The site on this YegP family protein from Joostella posed a mixed chemical problem: exposed leucine, isoleucine and aromatic side chains lay among lysines and small polar residues. A binder had to cover the greasy surface while accommodating the charges and hydrogen-bonding groups around it.

Target sequence: MFKIFFNKKTNNFYFHLCNSDGKLIFISKNYSDKDDLDSDVNIIINNSIASYERKTTVDGKFYFIIKNNGGISIGKSGSYSSEAGMNNSINTIKNSIKKAIIKDLQ

Starting nanobody (VHH): QVQLVQSGGGLVQAGGSLRLSCAASVRVDGIDILGWYRQAPGKQRELVADISWDGGTNYADSGKGRFTISRDNAKNTVYLQMNRLKPEDTAVYYCHAFILGEGVEKAWGQGTQVTVSS

This is the structural model for those sequences.
């Protein structure tokens, strides 16, 4: 599920990805143009275009970033204590995101 | 629990400058969104500036061009440099941290008063 936000004080858009239980799993960068946000959302929905990069923190936690077709980071996942937890979140995005509900928050 | 300890506020004349500091109990490069909010009497708490884990910055229009957010990873500290201060900048300023682990953690600093005299 995508949740799209607009911050009136900064004039920036951003989105969150949540799993089916409503748990937050991914936060986007800030966008000044809604069309750029919508383009990156579409790239994530189309799994053949999005690039998932798996990473490890210095303290041994696992996370991923998603890049668009221009190689620009779209955002960052949460940090996981296991690679399996991280991979499960990646699979959740790839397998269930085409049914995503989009909510705009004022 | 992340702890945020603030310093650097006070009384300043209009046109003056202040630097606010916020020290974190965890590495600041491990905080997903770290920033500053303010609350003037009778107003809602509002975003002033934040910095994301990749170094991207975000500024509210009210301080844009006058305020600069930065962080020092070696000191585990985030700063708000406030220049050309105006009486309408008078508020309590709060440091805020947002961390996405396997769940969401949020923390607020204790607040620091900034008073700008005319």
């Amino acid at each position: 599920m995508f949740k799209i936000f607009f911050n009136k004080k900064t004039n920036n858009f951003y989105f969150h990805l949540c799993n089916s239980d409503g748990k937050l799993i991914f936060i986007s960068k800030n966008y000044s143009d809604k069309d750029d946000l919508d383009s990156d959302v579409n790239i994530i929905i189309n799994n053949s275009i999005a690039s998932y990069e798996r990473k490890t923190t210095v303290d041994g936690k696992f996370y991923f970033i998603i890049k668009n077709n221009g190689g620009i980071s779209i955002g960052k996942s949460g940090s996981y204590s296991s690679e399996a937890g991280m991979n499960n979140s990646i699979n959740t995005i790839k397998n269930s995101i085409k049914k995503a509900i989009i909510k705009d928050l004022q | 629990q992340v702890q945020l300890v603030q310093s650097g506020g006070g009384l300043v004349q209009a046109g003056g400058s202040l630097r606010l500091s916020c020290a974190a109990s965890v590495r600041v490069d491990g905080i997903d969104i770290l920033g500053w909010y303010r609350q003037a009497p009778g107003k809602q708490r509002e975003l002033v500036a934040d910095i994301s884990w990749d170094g991207g910055t975000n500024y509210a229009d009210s301080g844009k061009g006058r305020f600069t957010i930065s962080r020092d990873n070696a000191k585990n500290t985030v700063y708000l440099q406030m220049n050309r201060l105006k009486p309408e900048d008078t508020a309590v300023y709060y440091c805020h941290a947002f961390i996405l682990g396997e769940g969401v953690e949020k923390a607020w600093g204790q607040g620091t008063q900034v008073t700008v005299s005319s």

Structures and binding effects alike were computational predictions, and none was measured. Numbering runs sequentially along each chain, with no antibody scheme, and every mutation was in the binder.

In the starting model, the binder's CDR3 lay across target L24, I27 and the loop around S79. CDR1 and CDR2 reached target K76, while CDR2 and the framework met target K9 through N12.

## Mutant 1: D32N

The predicted binding outcome for D32N, compared with the starting design, was a loss. This CDR1 aspartate had packed on target I27 and formed a salt bridge with target K76. Asparagine kept the packing but lost the bridge, and CDR3's backbone hydrogen bonds to target S79 rearranged. The two side chains are similar in size, so the missing charge was the likely cause.

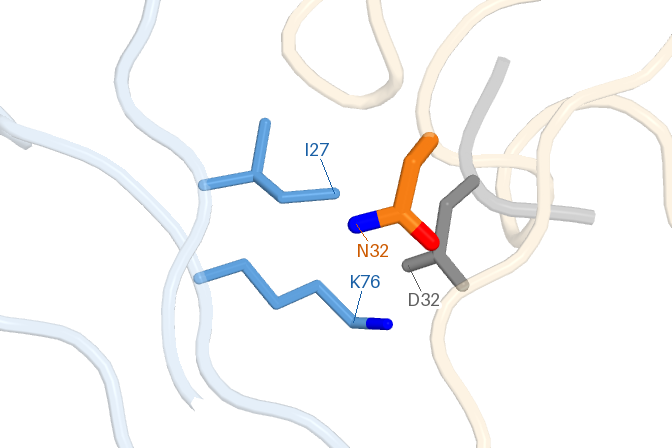
D32N near target I27 and K76, with the old side chain gray, the new one orange and target residues blue. Dashes in these pictures mark polar contacts in a single prediction; a bond that most other predictions lack is treated as absent in the text.

## Mutant 2: F98W

The modelled interaction made by F98W lost much of its strength against the running best. In CDR3, phenylalanine had packed on target I27, but with tryptophan no reliable binding arrangement emerged. The larger ring may not have fitted there.

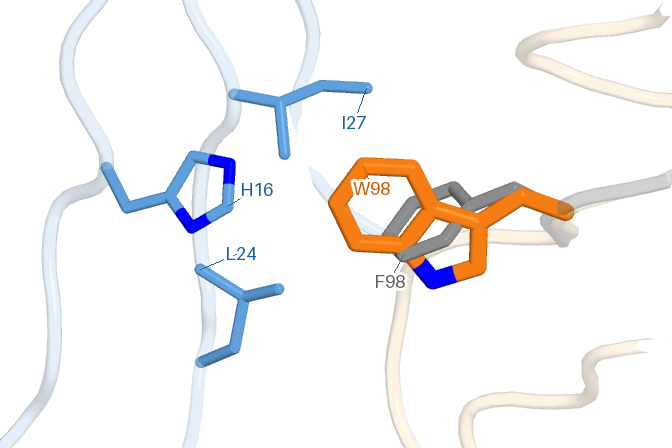
F98W laid onto the earlier design's pose, with target H16, L24 and I27.

## Mutant 3: N58W+L100T

The N58W+L100T mutant's predicted engagement with the target faded sharply, and its position became uncertain. CDR2's N58 had packed on target T10 and hydrogen-bonded to N12, while CDR3's L100 had packed on target L24 and G78. Added bulk at the first position or lost nonpolar surface at the second could have been responsible.

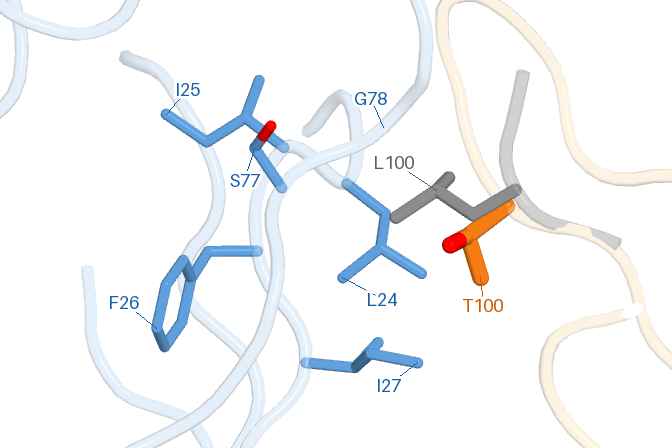
L100T laid onto the earlier design's pose, with target L24 through I27, S77 and G78.

## Mutant 4: S52T+G56S

Per the model, S52T+G56S enhanced recognition of the target. Neither CDR2 position had made a steady contact before, and afterward T52 only grazed target N30 while S56 still made none. In CDR3, L100 gained packing on target I27, and G101 a backbone hydrogen bond to target S79. Both contacts had also appeared with D32N, so they did not clearly explain the gain. This pair became the running best.

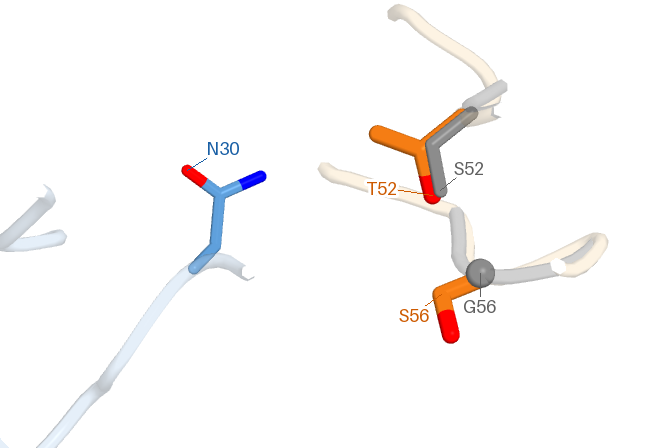
S52T+G56S, with target N30.

## Mutant 5: L100D

Built from the new running best, L100D was predicted to be a far weaker binder, and it could not be placed reliably. Leucine had covered target L24, I27 and G78 while its backbone bonded to S79. Aspartate probably imposed the cost of burying a charge against a nonpolar patch.

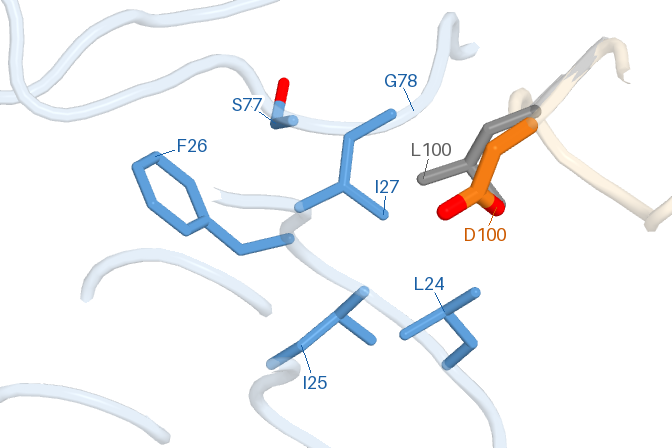
L100D laid onto the earlier design's pose, with target L24 through I27, S77 and G78.

## Mutant 6: Y59I+F98L

For Y59I+F98L, the computed binding outcome was a large loss, with no dependable model of the complex. CDR2's Y59 had only brushed target T10, whereas F98 had packed on target I27. Losing the phenylalanine ring was a plausible cause, although Y59 might have supported the nanobody's own structure.

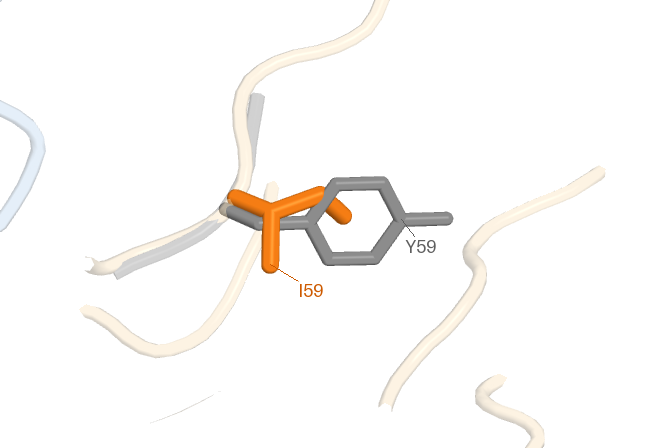
Y59I, with no target residue close enough to be drawn.

## Mutant 7: G101D+K106D

The predicted interaction of G101D+K106D weakened greatly, and no convincing pose remained. G101 had bonded backbone to backbone with target S79, while K106 had made no steady contact. Replacing glycine may have restricted the shape of CDR3, or the added negative charge may have disturbed the loop.

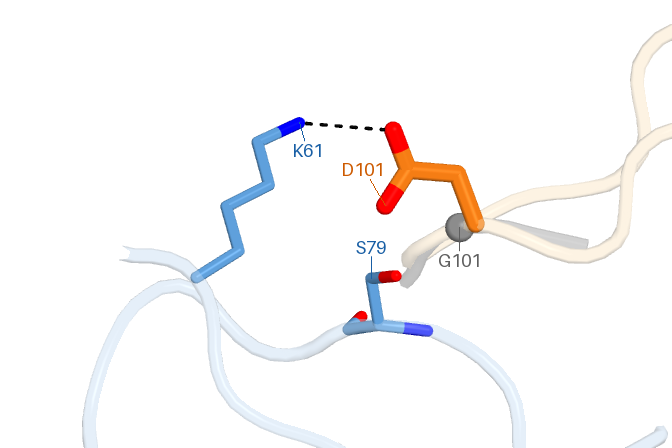
G101D, with target K61 and S79.

## Mutant 8: L100Y+G101F

Modelled engagement fell steeply with L100Y+G101F, leaving the binder's placement unresolved. Both original residues had made backbone hydrogen bonds to target S79, and leucine had also packed on target L24, I27 and G78. Two aromatic rings may have crowded this close approach, though their effects were not separated.

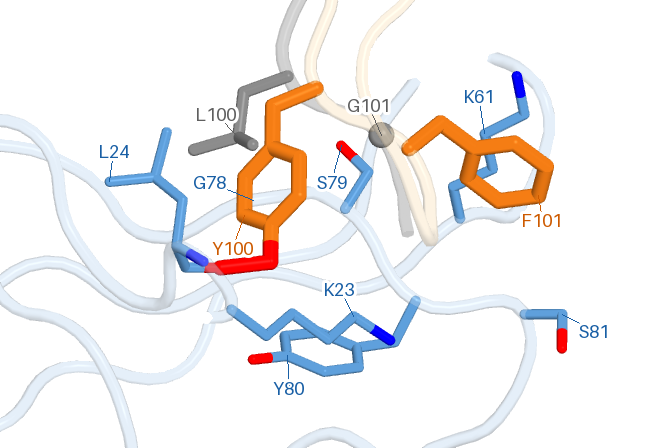
L100Y+G101F, with target K23, L24, K61 and G78 through S81.

## Mutant 9: G30S+G55D

According to the model, G30S+G55D left recognition of the target essentially intact. Neither binder position, in CDR1 and CDR2 respectively, made steady contact before or after, which probably explained the tolerance. The pair was not carried forward.

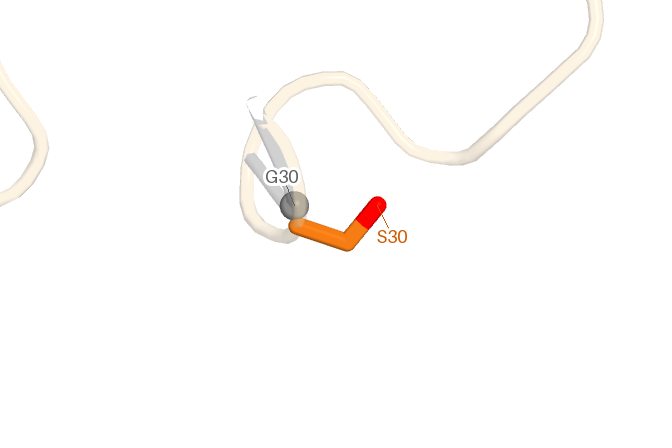
G30S, with no target residue close enough to be drawn.

## Mutant 10: N58L

Made from the running best, N58L was the stronger predicted binder and replaced it. Asparagine had packed on target T10 and hydrogen-bonded to N12, whereas leucine gave up that bond and packed on N12. An exposed hydrogen bond competes with water, so a medium-sized nonpolar side chain may have been worth more here, even against a polar residue.

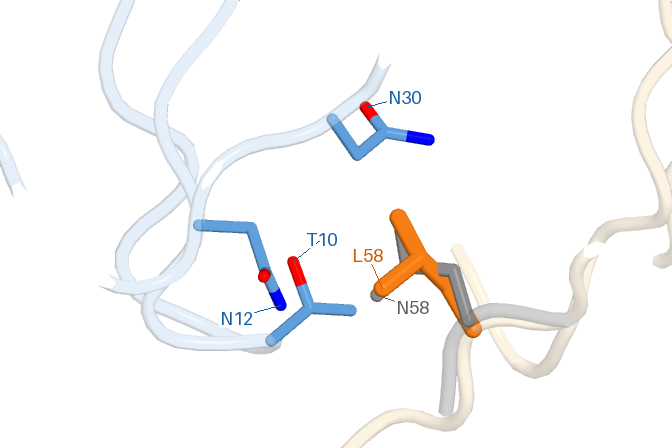
N58L, with target T10, N12 and N30.

## Mutant 11: T52W+T57I

The expected binding outcome for T52W+T57I was a gain over the running best. Where threonine had grazed target N30, W52 packed on both N30 and Y14. Neighboring W53 gained packing and a hydrogen bond to the backbone of target S28, and D32 packed on target I27. Position 57 made no steady contact either way. The broad indole ring was the likelier contributor, but it was not tested alone. Both mutations were kept.

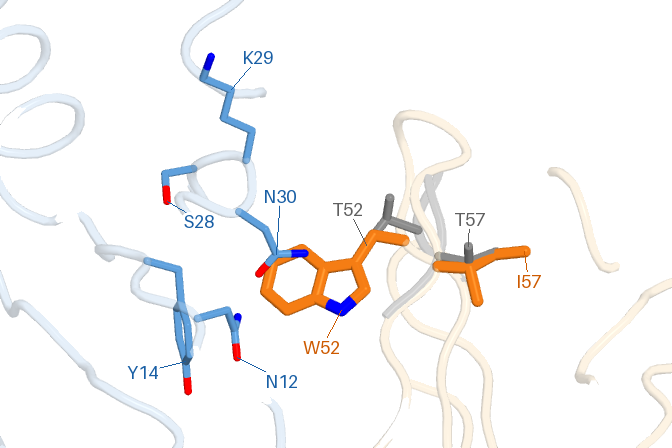
T52W+T57I, with target N12, Y14 and S28 through N30.

## Mutant 12: E102M

The computed interaction made by E102M kept about the strength of the running best. This CDR3 glutamate had packed on target Y80 and hydrogen-bonded to K23, S79 and S81. Methionine retained only the backbone bond to K23 and packed on target K61 and S79. Nearby, L100 lost its bond to target S79 but reached S77. New packing may have offset the lost bonds, and E102 stayed.

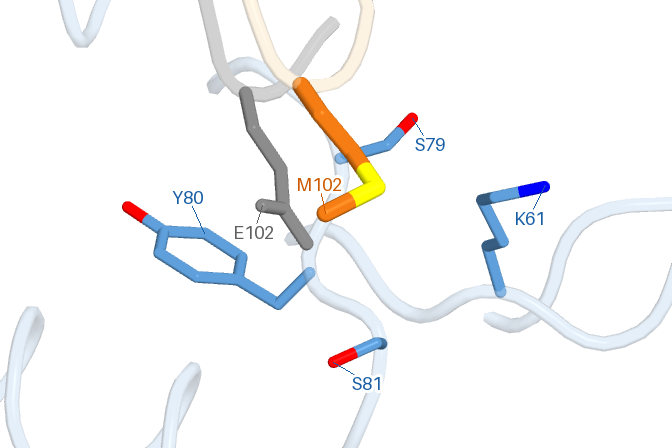
E102M, with target K61 and S79 through S81.

## Mutant 13: W52Y+L100V

With W52Y+L100V, predicted engagement dropped sharply and no trustworthy pose was found. W52 had covered target Y14 and N30, and L100 by then packed along target L24 through I27 and on G78. Both replacements were smaller, so either might have left its patch poorly filled.

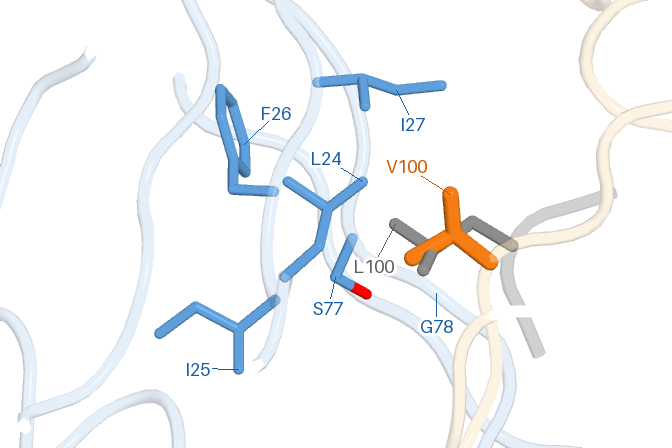
L100V, with target L24 through I27, S77 and G78.

## Mutant 14: F98L+G103T

In the model, F98L+G103T severely impaired recognition of the target. Leucine lost the packing that F98 had made on target I27, and T103 lost glycine's glancing contact with target K23, although L100 reached target S77. Both mutants containing F98L fared badly, which suggested that the ring mattered, but neither isolated it.

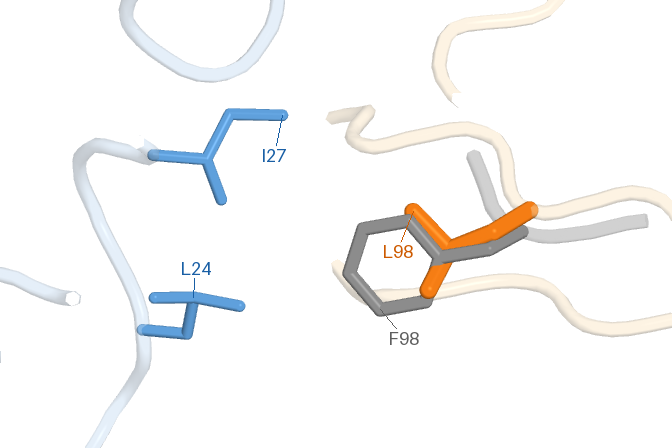
F98L, with target L24 and I27.

## Mutant 15: E102F

E102F was predicted to bind neither more strongly nor more weakly than the running best, and was not adopted. Phenylalanine kept the backbone bond to target K23 and replaced glutamate's other hydrogen bonds with packing on target K61 and S79 through S81. L100 shifted its contacts as it had with E102M. Together, these mutants suggested that position 102 did not need a charge.

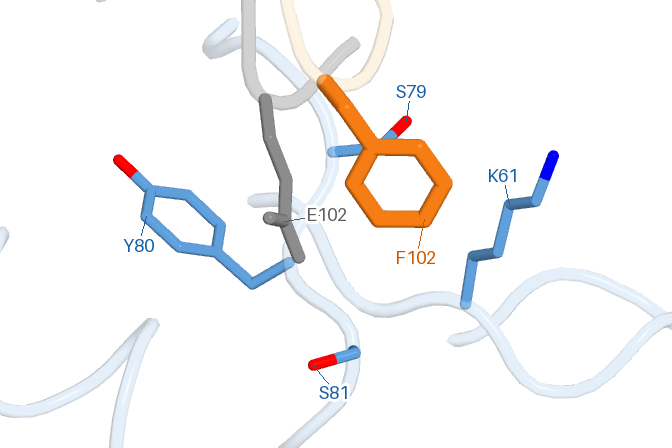
E102F, with target K61 and S79 through S81.

## Mutant 16: D32E+L58F

The modelled binding outcome for D32E+L58F was a large loss. E32 kept the salt bridge to target K76 and the packing on I27, while F58 met target T10, N12 and N30 as leucine had. Binder D54 gained contacts with target K29 and N30, but framework residues E46, A60 and D61 all lost their hold on target K9. One or both larger side chains may have tilted the nanobody away from that lysine.

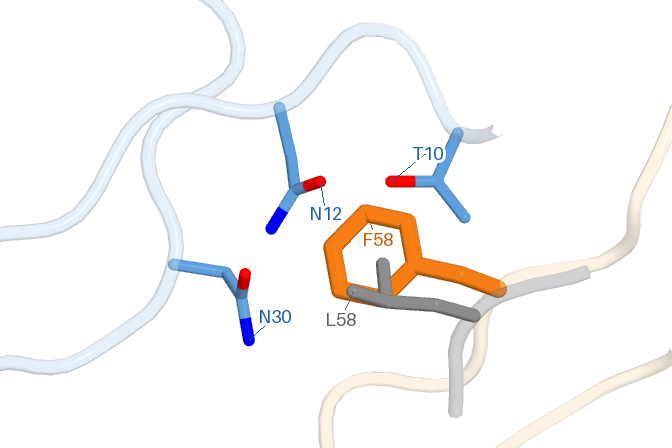
L58F, with target T10, N12 and N30.

## The resulting design

The best design overall was mutant 11, which carried S52W+G56S+T57I+N58L relative to the start. Its predicted binding was far better than the starting design's, and its interface was modelled with confidence.

Final sequence: QVQLVQSGGGLVQAGGSLRLSCAASVRVDGIDILGWYRQAPGKQRELVADIWWDGSILYADSGKGRFTISRDNAKNTVYLQMNRLKPEDTAVYYCHAFILGEGVEKAWGQGTQVTVSS

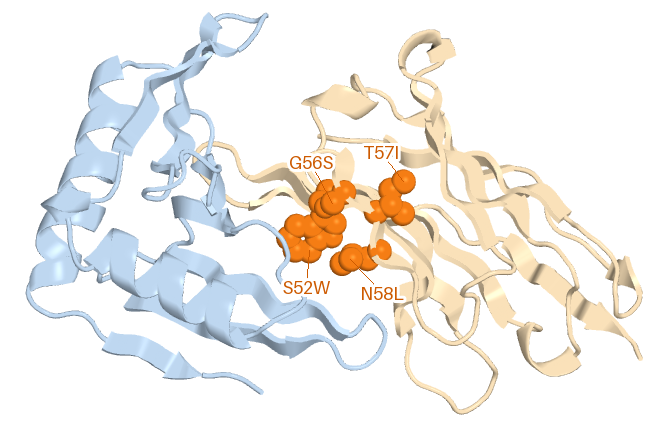
The final complex, with the target pale blue, the binder pale orange and side chains that differ from the start as orange spheres.

The predictions favored keeping binder F98 against target I27 and L100 on the patch from target L24 to I27. Single mutations argued against a larger ring at 98 or an acid at 100, and every paired replacement at either position also fared badly. They favored aspartate at 32 opposite target K76. The framework's grip on target K9 and binder G101 beside target S79 also appeared worth preserving, on less direct evidence.

All the predicted gains came from mutations in CDR2. The preferred arrangement had tryptophan at 52 over target Y14 and N30, W53 beside target S28, and leucine at 58 against target N12. Aromatics at 58 appeared only in paired mutants that lost heavily, so they warranted caution. Position 102 accepted acidic, aliphatic and aromatic side chains alike. Overall, the models favored well-fitted nonpolar packing supported by salt bridges to the flanking lysines, without changes of size or charge in the core of CDR3.